# Side-chain replacements in a minibinder against TusA

The target was the sulfur carrier protein TusA from Gammaproteobacteria.

Target sequence: MVDSADSLPSCHAELDTTGLYCPEPIMLMHNKVRDMQAGEVLKVIASDPATTRDVPKFCGFLGHDLLHQCEQEGHYLYFIRLGHS

Starting binder sequence: HLSKRERRLLRLYRRIFKVVRELFGGNPKASEKEMIGFAYAYAQAAVEYLELNPGASEEAELQRILRIVRIIAEAGDLILFKFFVKFGLEFMQ

Modelled complex:
């Protein structure tokens, strides 16, 4: 059986939002992506279940690609490729 | 002649709207309707939360909301404001 950790996309930056609740993870993501370039991948680590709804909507709203979303060790992981705009 | 619930709602709304207007009111892309809707929706959500959680502090919940508003304003653009106006209201049921 394939371990999900072995299939995770590589990333250019990581953002830890564990312990934070809606909407704080989304706010931190927005601030973080301003320091990044289009095409780069951000790994977001979250503990708030609301991020499972919020992160895909945020990516769609801003034109970012949600490459992968999974759960690992009680946390939610999101791998986001920054779009142009 | 307002009920206790209505007085709490208006009290929260007025405090939230004052800060929203202070931070976004000069921006032509942030409409009055959006600012009112934002403040009203968060005030309604706060009232519902406090009714479901009688031990919770009204002032603590208000300060949490105001922190959110200030962080959104500090982004320097309207992207987060527009996002939460559009999708934040869907969370307040």
């Amino acid at each position: 059986m394939v371990d999900s950790a072995d299939s995770l996309p590589s990333c250019h930056a990581e953002l830890d939002t564990t312990g934070l609740y809606c909407p704080e993870p989304i706010m931190l993501m927005h601030n973080k992506v301003r320091d990044m370039q289009a095409g780069e991948v951000l790994k977001v680590i979250a503990s708030d279940p609301a991020t499972t709804r919020d992160v895909p909507k945020f990516c769609g709203f801003l034109g970012h690609d949600l490459l992968h979303q999974c759960e690992q060790e009680g946390h939610y992981l999101y791998f986001i490729r920054l779009g142009h705009s | 002649h307002l009920s206790k619930r209505e007085r709490r709602l208006l009290r929260l709304y007025r405090r939230i709207f004052k800060v929203v207007r202070e931070l976004f009111g000069g921006n032509p892309k942030a409409s009055e309707k959006e600012m009112i809707g934002f403040a009203y929706a968060y005030a309604q959500a706060a009232v519902e939360y406090l009714e479901l959680n009688p031990g919770a502090s009204e002032e603590a919940e208000l300060q949490r909301i105001l922190r959110i508003v200030r962080i959104i304003a500090e982004a320097g653009d309207l992207i987060l404001f527009k996002f939460f106006v559009k999708f934040g209201l869907e969370f307040m049921q």

All structures and binding outcomes here were predicted from modeled interfaces, not measured.

## Mutant 1: F83M

The starting binder served as the first template. Methionine replaced its F83, a helix 4 residue that lay against I26, K57, F58 and F61 of TusA. Predicted affinity decreased, and the mutant could not be placed reliably on the target. A flexible methionine probably filled this broad, partly aromatic site less well than a ring did. F83 stayed.

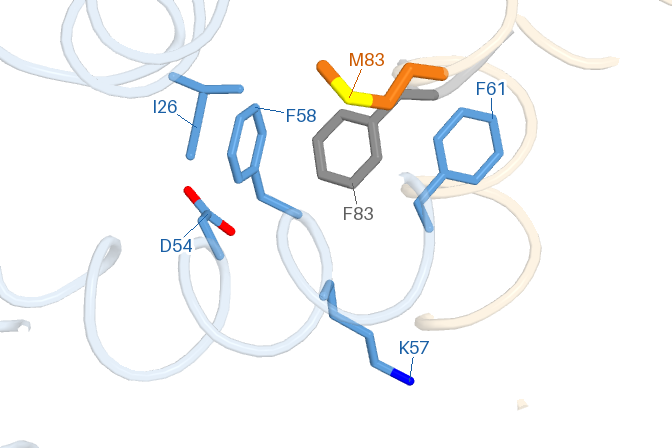
F83M, with the old side chain in gray, the new one in orange, and target residues I26, D54, K57, F58 and F61 in blue. Throughout, dashed lines are the polar contacts of just the one model drawn; the text follows the consensus of the predictions, so the two can differ.

## Mutant 2: Y49T

Threonine replaced Y49 in binder helix 2, which had no consistent contact with TusA. The change was computed to be favorable. T49 rested against target Y21, and the binder gained further interactions with that tyrosine: L52 packed against it, N53 hydrogen-bonded to it, and R64 hydrogen-bonded to its backbone. The smaller side chain may have made room for Y21 to settle in. Y49T entered the template.

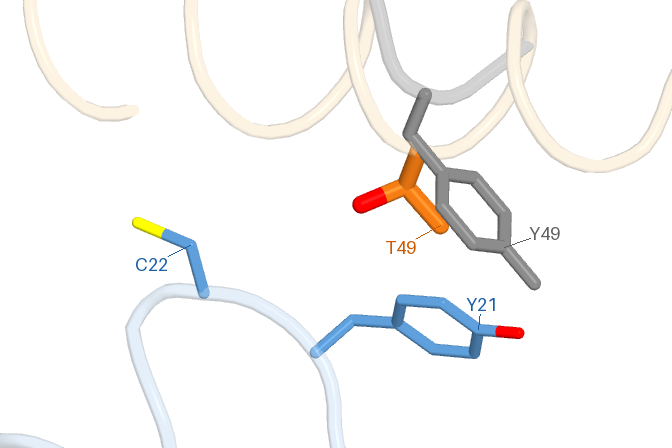
Y49T near target Y21 and C22, with the old binder superimposed on the new pose.

## Mutant 3: L52F

Binder L52, in helix 2, touched target Y21 and P49 and was changed to phenylalanine. This was predicted to diminish binding. F52 found no stable partner, and binder F91 lost its contact with target R53. The larger, rigid ring probably could not sit where leucine had, and the template kept L52.

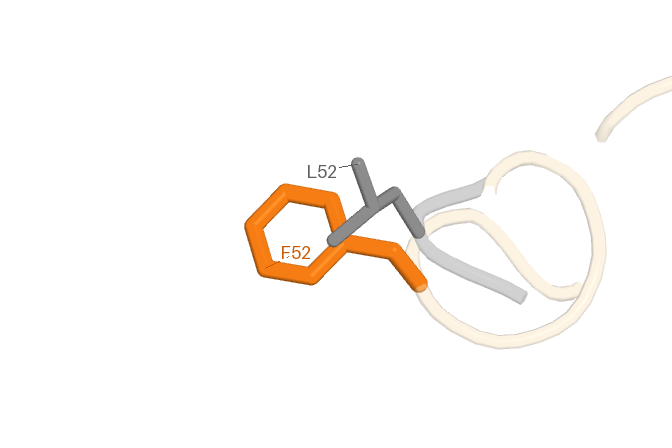
L52F, with the old binder superimposed on the new pose and no target residue near enough to draw.

## Mutant 4: I71W

Tryptophan took the place of I71 in binder helix 3, which only grazed target M27. Predicted affinity fell sharply, and no dependable model of the complex emerged. A light contact need not mean spare room: the bulky indole may have crowded the target helix carrying M27. I71 was retained.

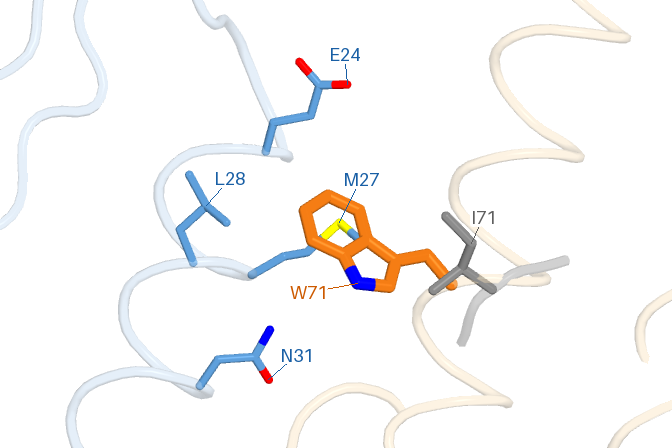
I71W beside target E24, M27, L28 and N31.

## Mutant 5: L52A

Binder L52, still against target Y21 and P49, was next shortened to alanine. The replacement was expected to reduce affinity. A52 made no lasting contact, presumably because a methyl group could not reach. Together with L52F, this suggested that the site suited leucine's particular size and shape, and L52 remained.

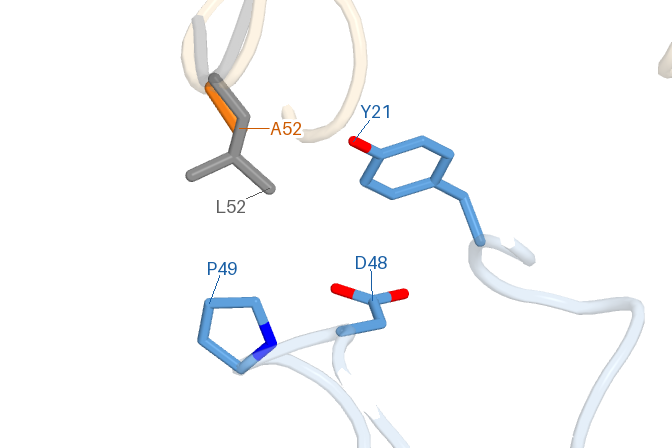
L52A with target Y21, D48 and P49.

## Mutant 6: I68N

I68 in binder helix 3 lay against target P23, E24 and M27, and asparagine replaced it. Predicted affinity increased greatly. N68 preserved those contacts and added a hydrogen bond to E24. Nearby, binder R64 gained packing with target E24, as did binder I71 and I72 with target M27. An amide likely suited the neighboring carboxylate better than a branched hydrocarbon did, and may have let the helices sit closer. I68N was carried forward.

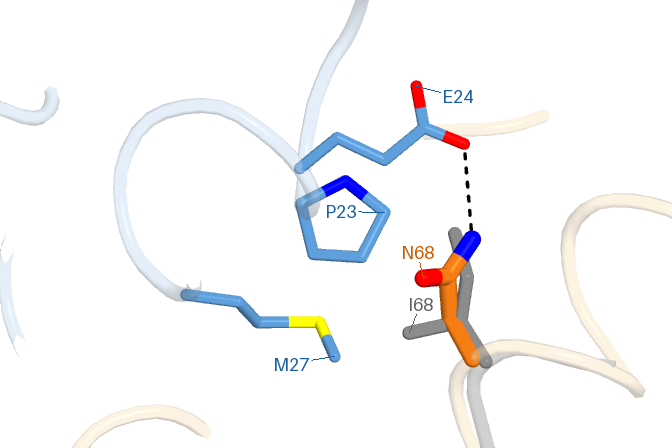
I68N among target P23, E24 and M27.

## Mutant 7: F84I

Isoleucine was substituted for F84 of binder helix 4, which contacted target P23 and I26. The result was computed to be strongly unfavorable, and the binding arrangement became uncertain. Hydrophobicity alone was apparently insufficient. Aromatic faces pack well against proline rings, which a shorter, branched side chain would struggle to imitate. The template kept F84.

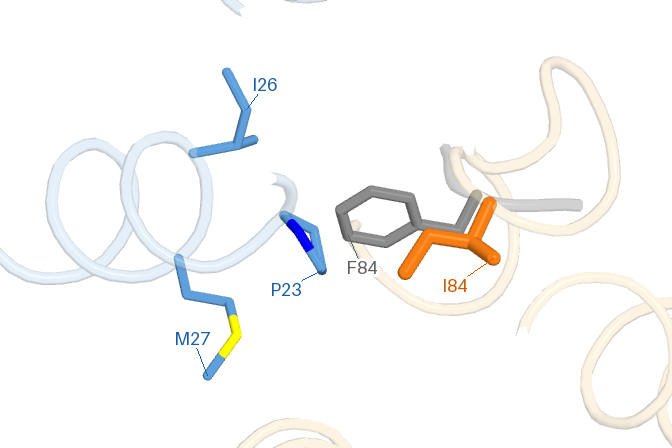
F84I near target P23, I26 and M27.

## Mutant 8: I71T

Binder I71, now packed against target M27, was changed to threonine. Predicted affinity was essentially unchanged. T71 still touched M27, so a compact, branched side chain seemed sufficient at a position where tryptophan had fared poorly. With no clear gain, I71 stayed.

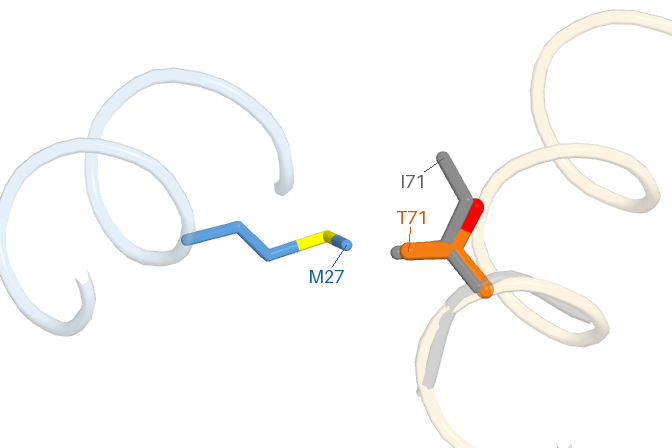
I71T next to target M27.

## Mutant 9: Y42R

Arginine replaced Y42 in binder helix 2, which leaned on target P23. This was predicted to diminish binding severely. R42 only brushed target C22 and P23, while packing was lost between binder L52 and target Y21 and between binder R64 and target E24. Trading a ring for a flexible, charged chain probably removed a support for the surrounding interface. The replacement was dropped.

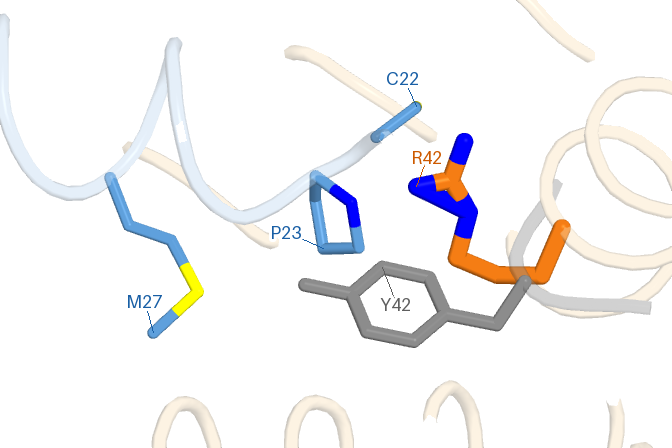
Y42R with target C22, P23 and M27.

## Mutant 10: F87Q

F87 in binder helix 4 sat against target R53, D54 and K57, and was changed to glutamine. The replacement was predicted to boost binding. Q87 gave up the ring's packing for a hydrogen bond to D54, and binder I79 picked up contact with target L62. This charged patch likely accommodated a polar amide better than a nonpolar ring. F87Q joined Y49T and I68N in the template.

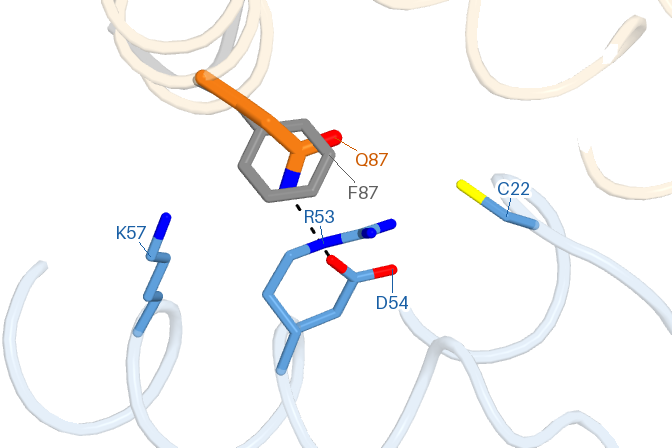
F87Q beside target C22, R53, D54 and K57.

## Mutant 11: V85A

Alanine replaced V85, a residue of binder helix 4 with no regular target partner. The change was computed to be neutral. A85 likewise stayed clear of TusA, which probably explained the tolerance. The hydrogen bond from binder D77 to target H30 disappeared, for no evident reason and at no apparent cost. V85 was kept.

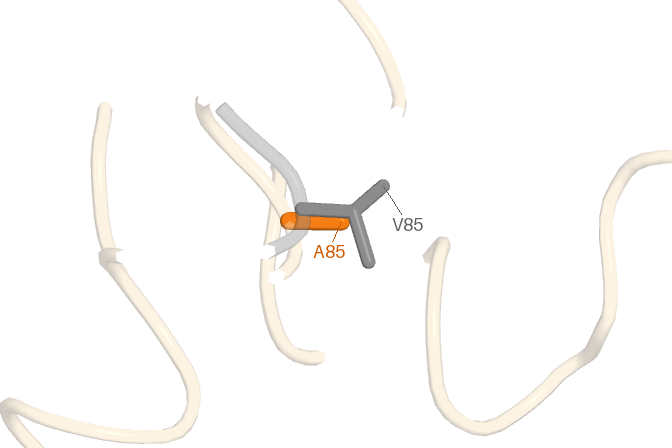
V85A, with no target residue close enough to be shown.

## Mutant 12: I79E

Binder I79, early in helix 4, touched target H30 and L62 and was exchanged for glutamate. Predicted affinity held about level. E79 hydrogen-bonded to H30 and still lay against L62, while binder K82 gained contact with target F61. The new interactions may simply have offset the lost hydrophobic packing on H30. The template retained I79.

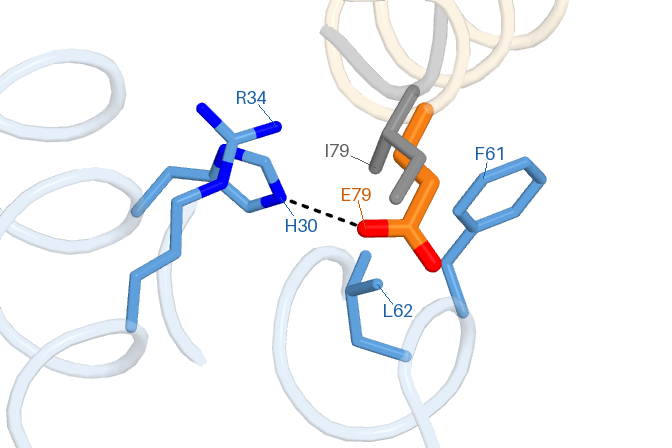
I79E among target H30, R34, F61 and L62.

## Mutant 13: F84Y

Tyrosine replaced binder F84, the ring against target P23 and I26. Little change in affinity was predicted. Y84 maintained those contacts, and binder L80 gained packing with target F58. Set beside F84I, this suggested that the aromatic ring mattered and an added hydroxyl was merely tolerated. F84 remained.

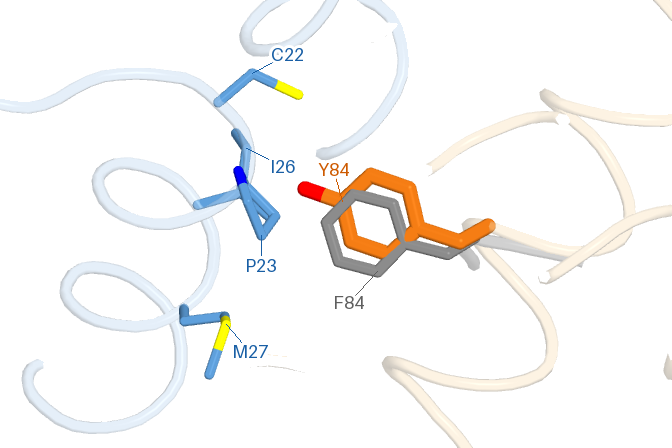
F84Y near target C22, P23, I26 and M27.

## Mutant 14: L80W

L80 in binder helix 4, nestled against target M27 and H30, was enlarged to tryptophan. This was expected to reduce affinity substantially, and modeling gave no trustworthy placement of the binder. The indole was probably too large for the space against the target helix. L80 was left in the template.

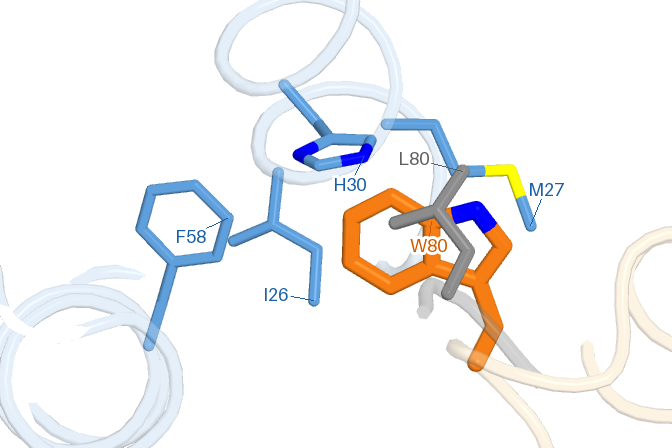
L80W with target I26, M27, H30 and F58.

## Mutant 15: I72Q

Glutamine took the place of I72 in binder helix 3, another neighbor of target M27. Computed binding stayed much the same. Q72 made only glancing contact with M27, suggesting that close packing from this position contributed little. The replacement was not adopted.

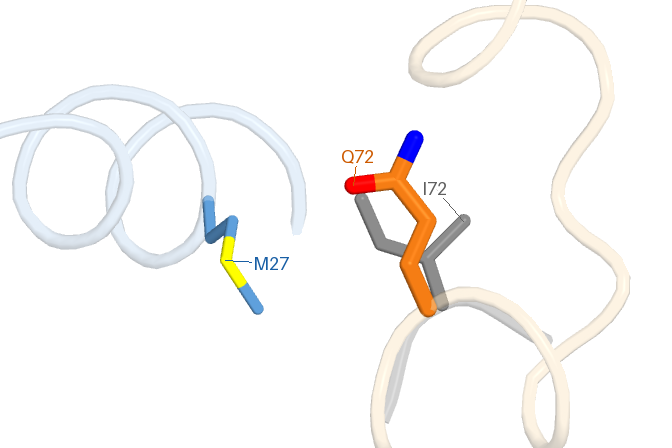
I72Q beside target M27.

## Mutant 16: E48V

E48 in binder helix 2 formed a salt bridge with target R53, and valine replaced it. The predicted effect on affinity was negligible, although V48 had no persistent target contact. Salt bridges exposed to water often yield little net energy, which may have been the case here. E48 stayed.

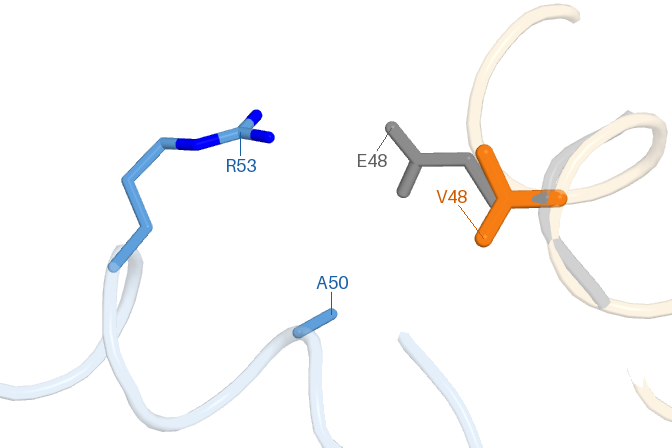
E48V near target A50 and R53.

## The final design: Y49T, I68N and F87Q

The best design overall was mutant 10, which carried Y49T, I68N and F87Q. Its predicted affinity was far higher than that of the starting binder, and its interface was modeled with confidence.

Final binder sequence: HLSKRERRLLRLYRRIFKVVRELFGGNPKASEKEMIGFAYAYAQAAVETLELNPGASEEAELQRILRNVRIIAEAGDLILFKFFVKQGLEFMQ

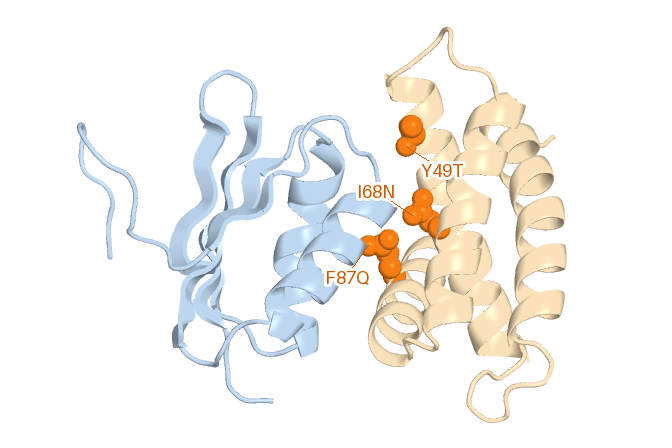
The whole final complex, with TusA in pale blue, the binder in pale orange and the side chains that differ from the start as orange spheres.

## What TusA wanted from a binder

The predictions favored an aromatic core: binder Y42 against target P23, F83 against target I26, K57, F58 and F61, and phenylalanine or tyrosine at binder position 84 against target P23 and I26. Leucine was preferred at binder position 52, beside target Y21 and P49, and at position 80, beside target M27 and H30.

Around that core, the models favored amides facing the target's acidic residues, with binder N68 bonding to E24 and binder Q87 to D54. They also favored a small threonine over tyrosine at binder position 49, next to target Y21. Binder positions 48, 72, 79 and 85 tolerated the replacements tried, and position 71 accepted threonine.

The changes predicted to be worth avoiding were nonaromatic replacements at binder positions 42, 83 and 84, tryptophan at 71 or 80 near target M27, and either a ring or a mere methyl group at 52.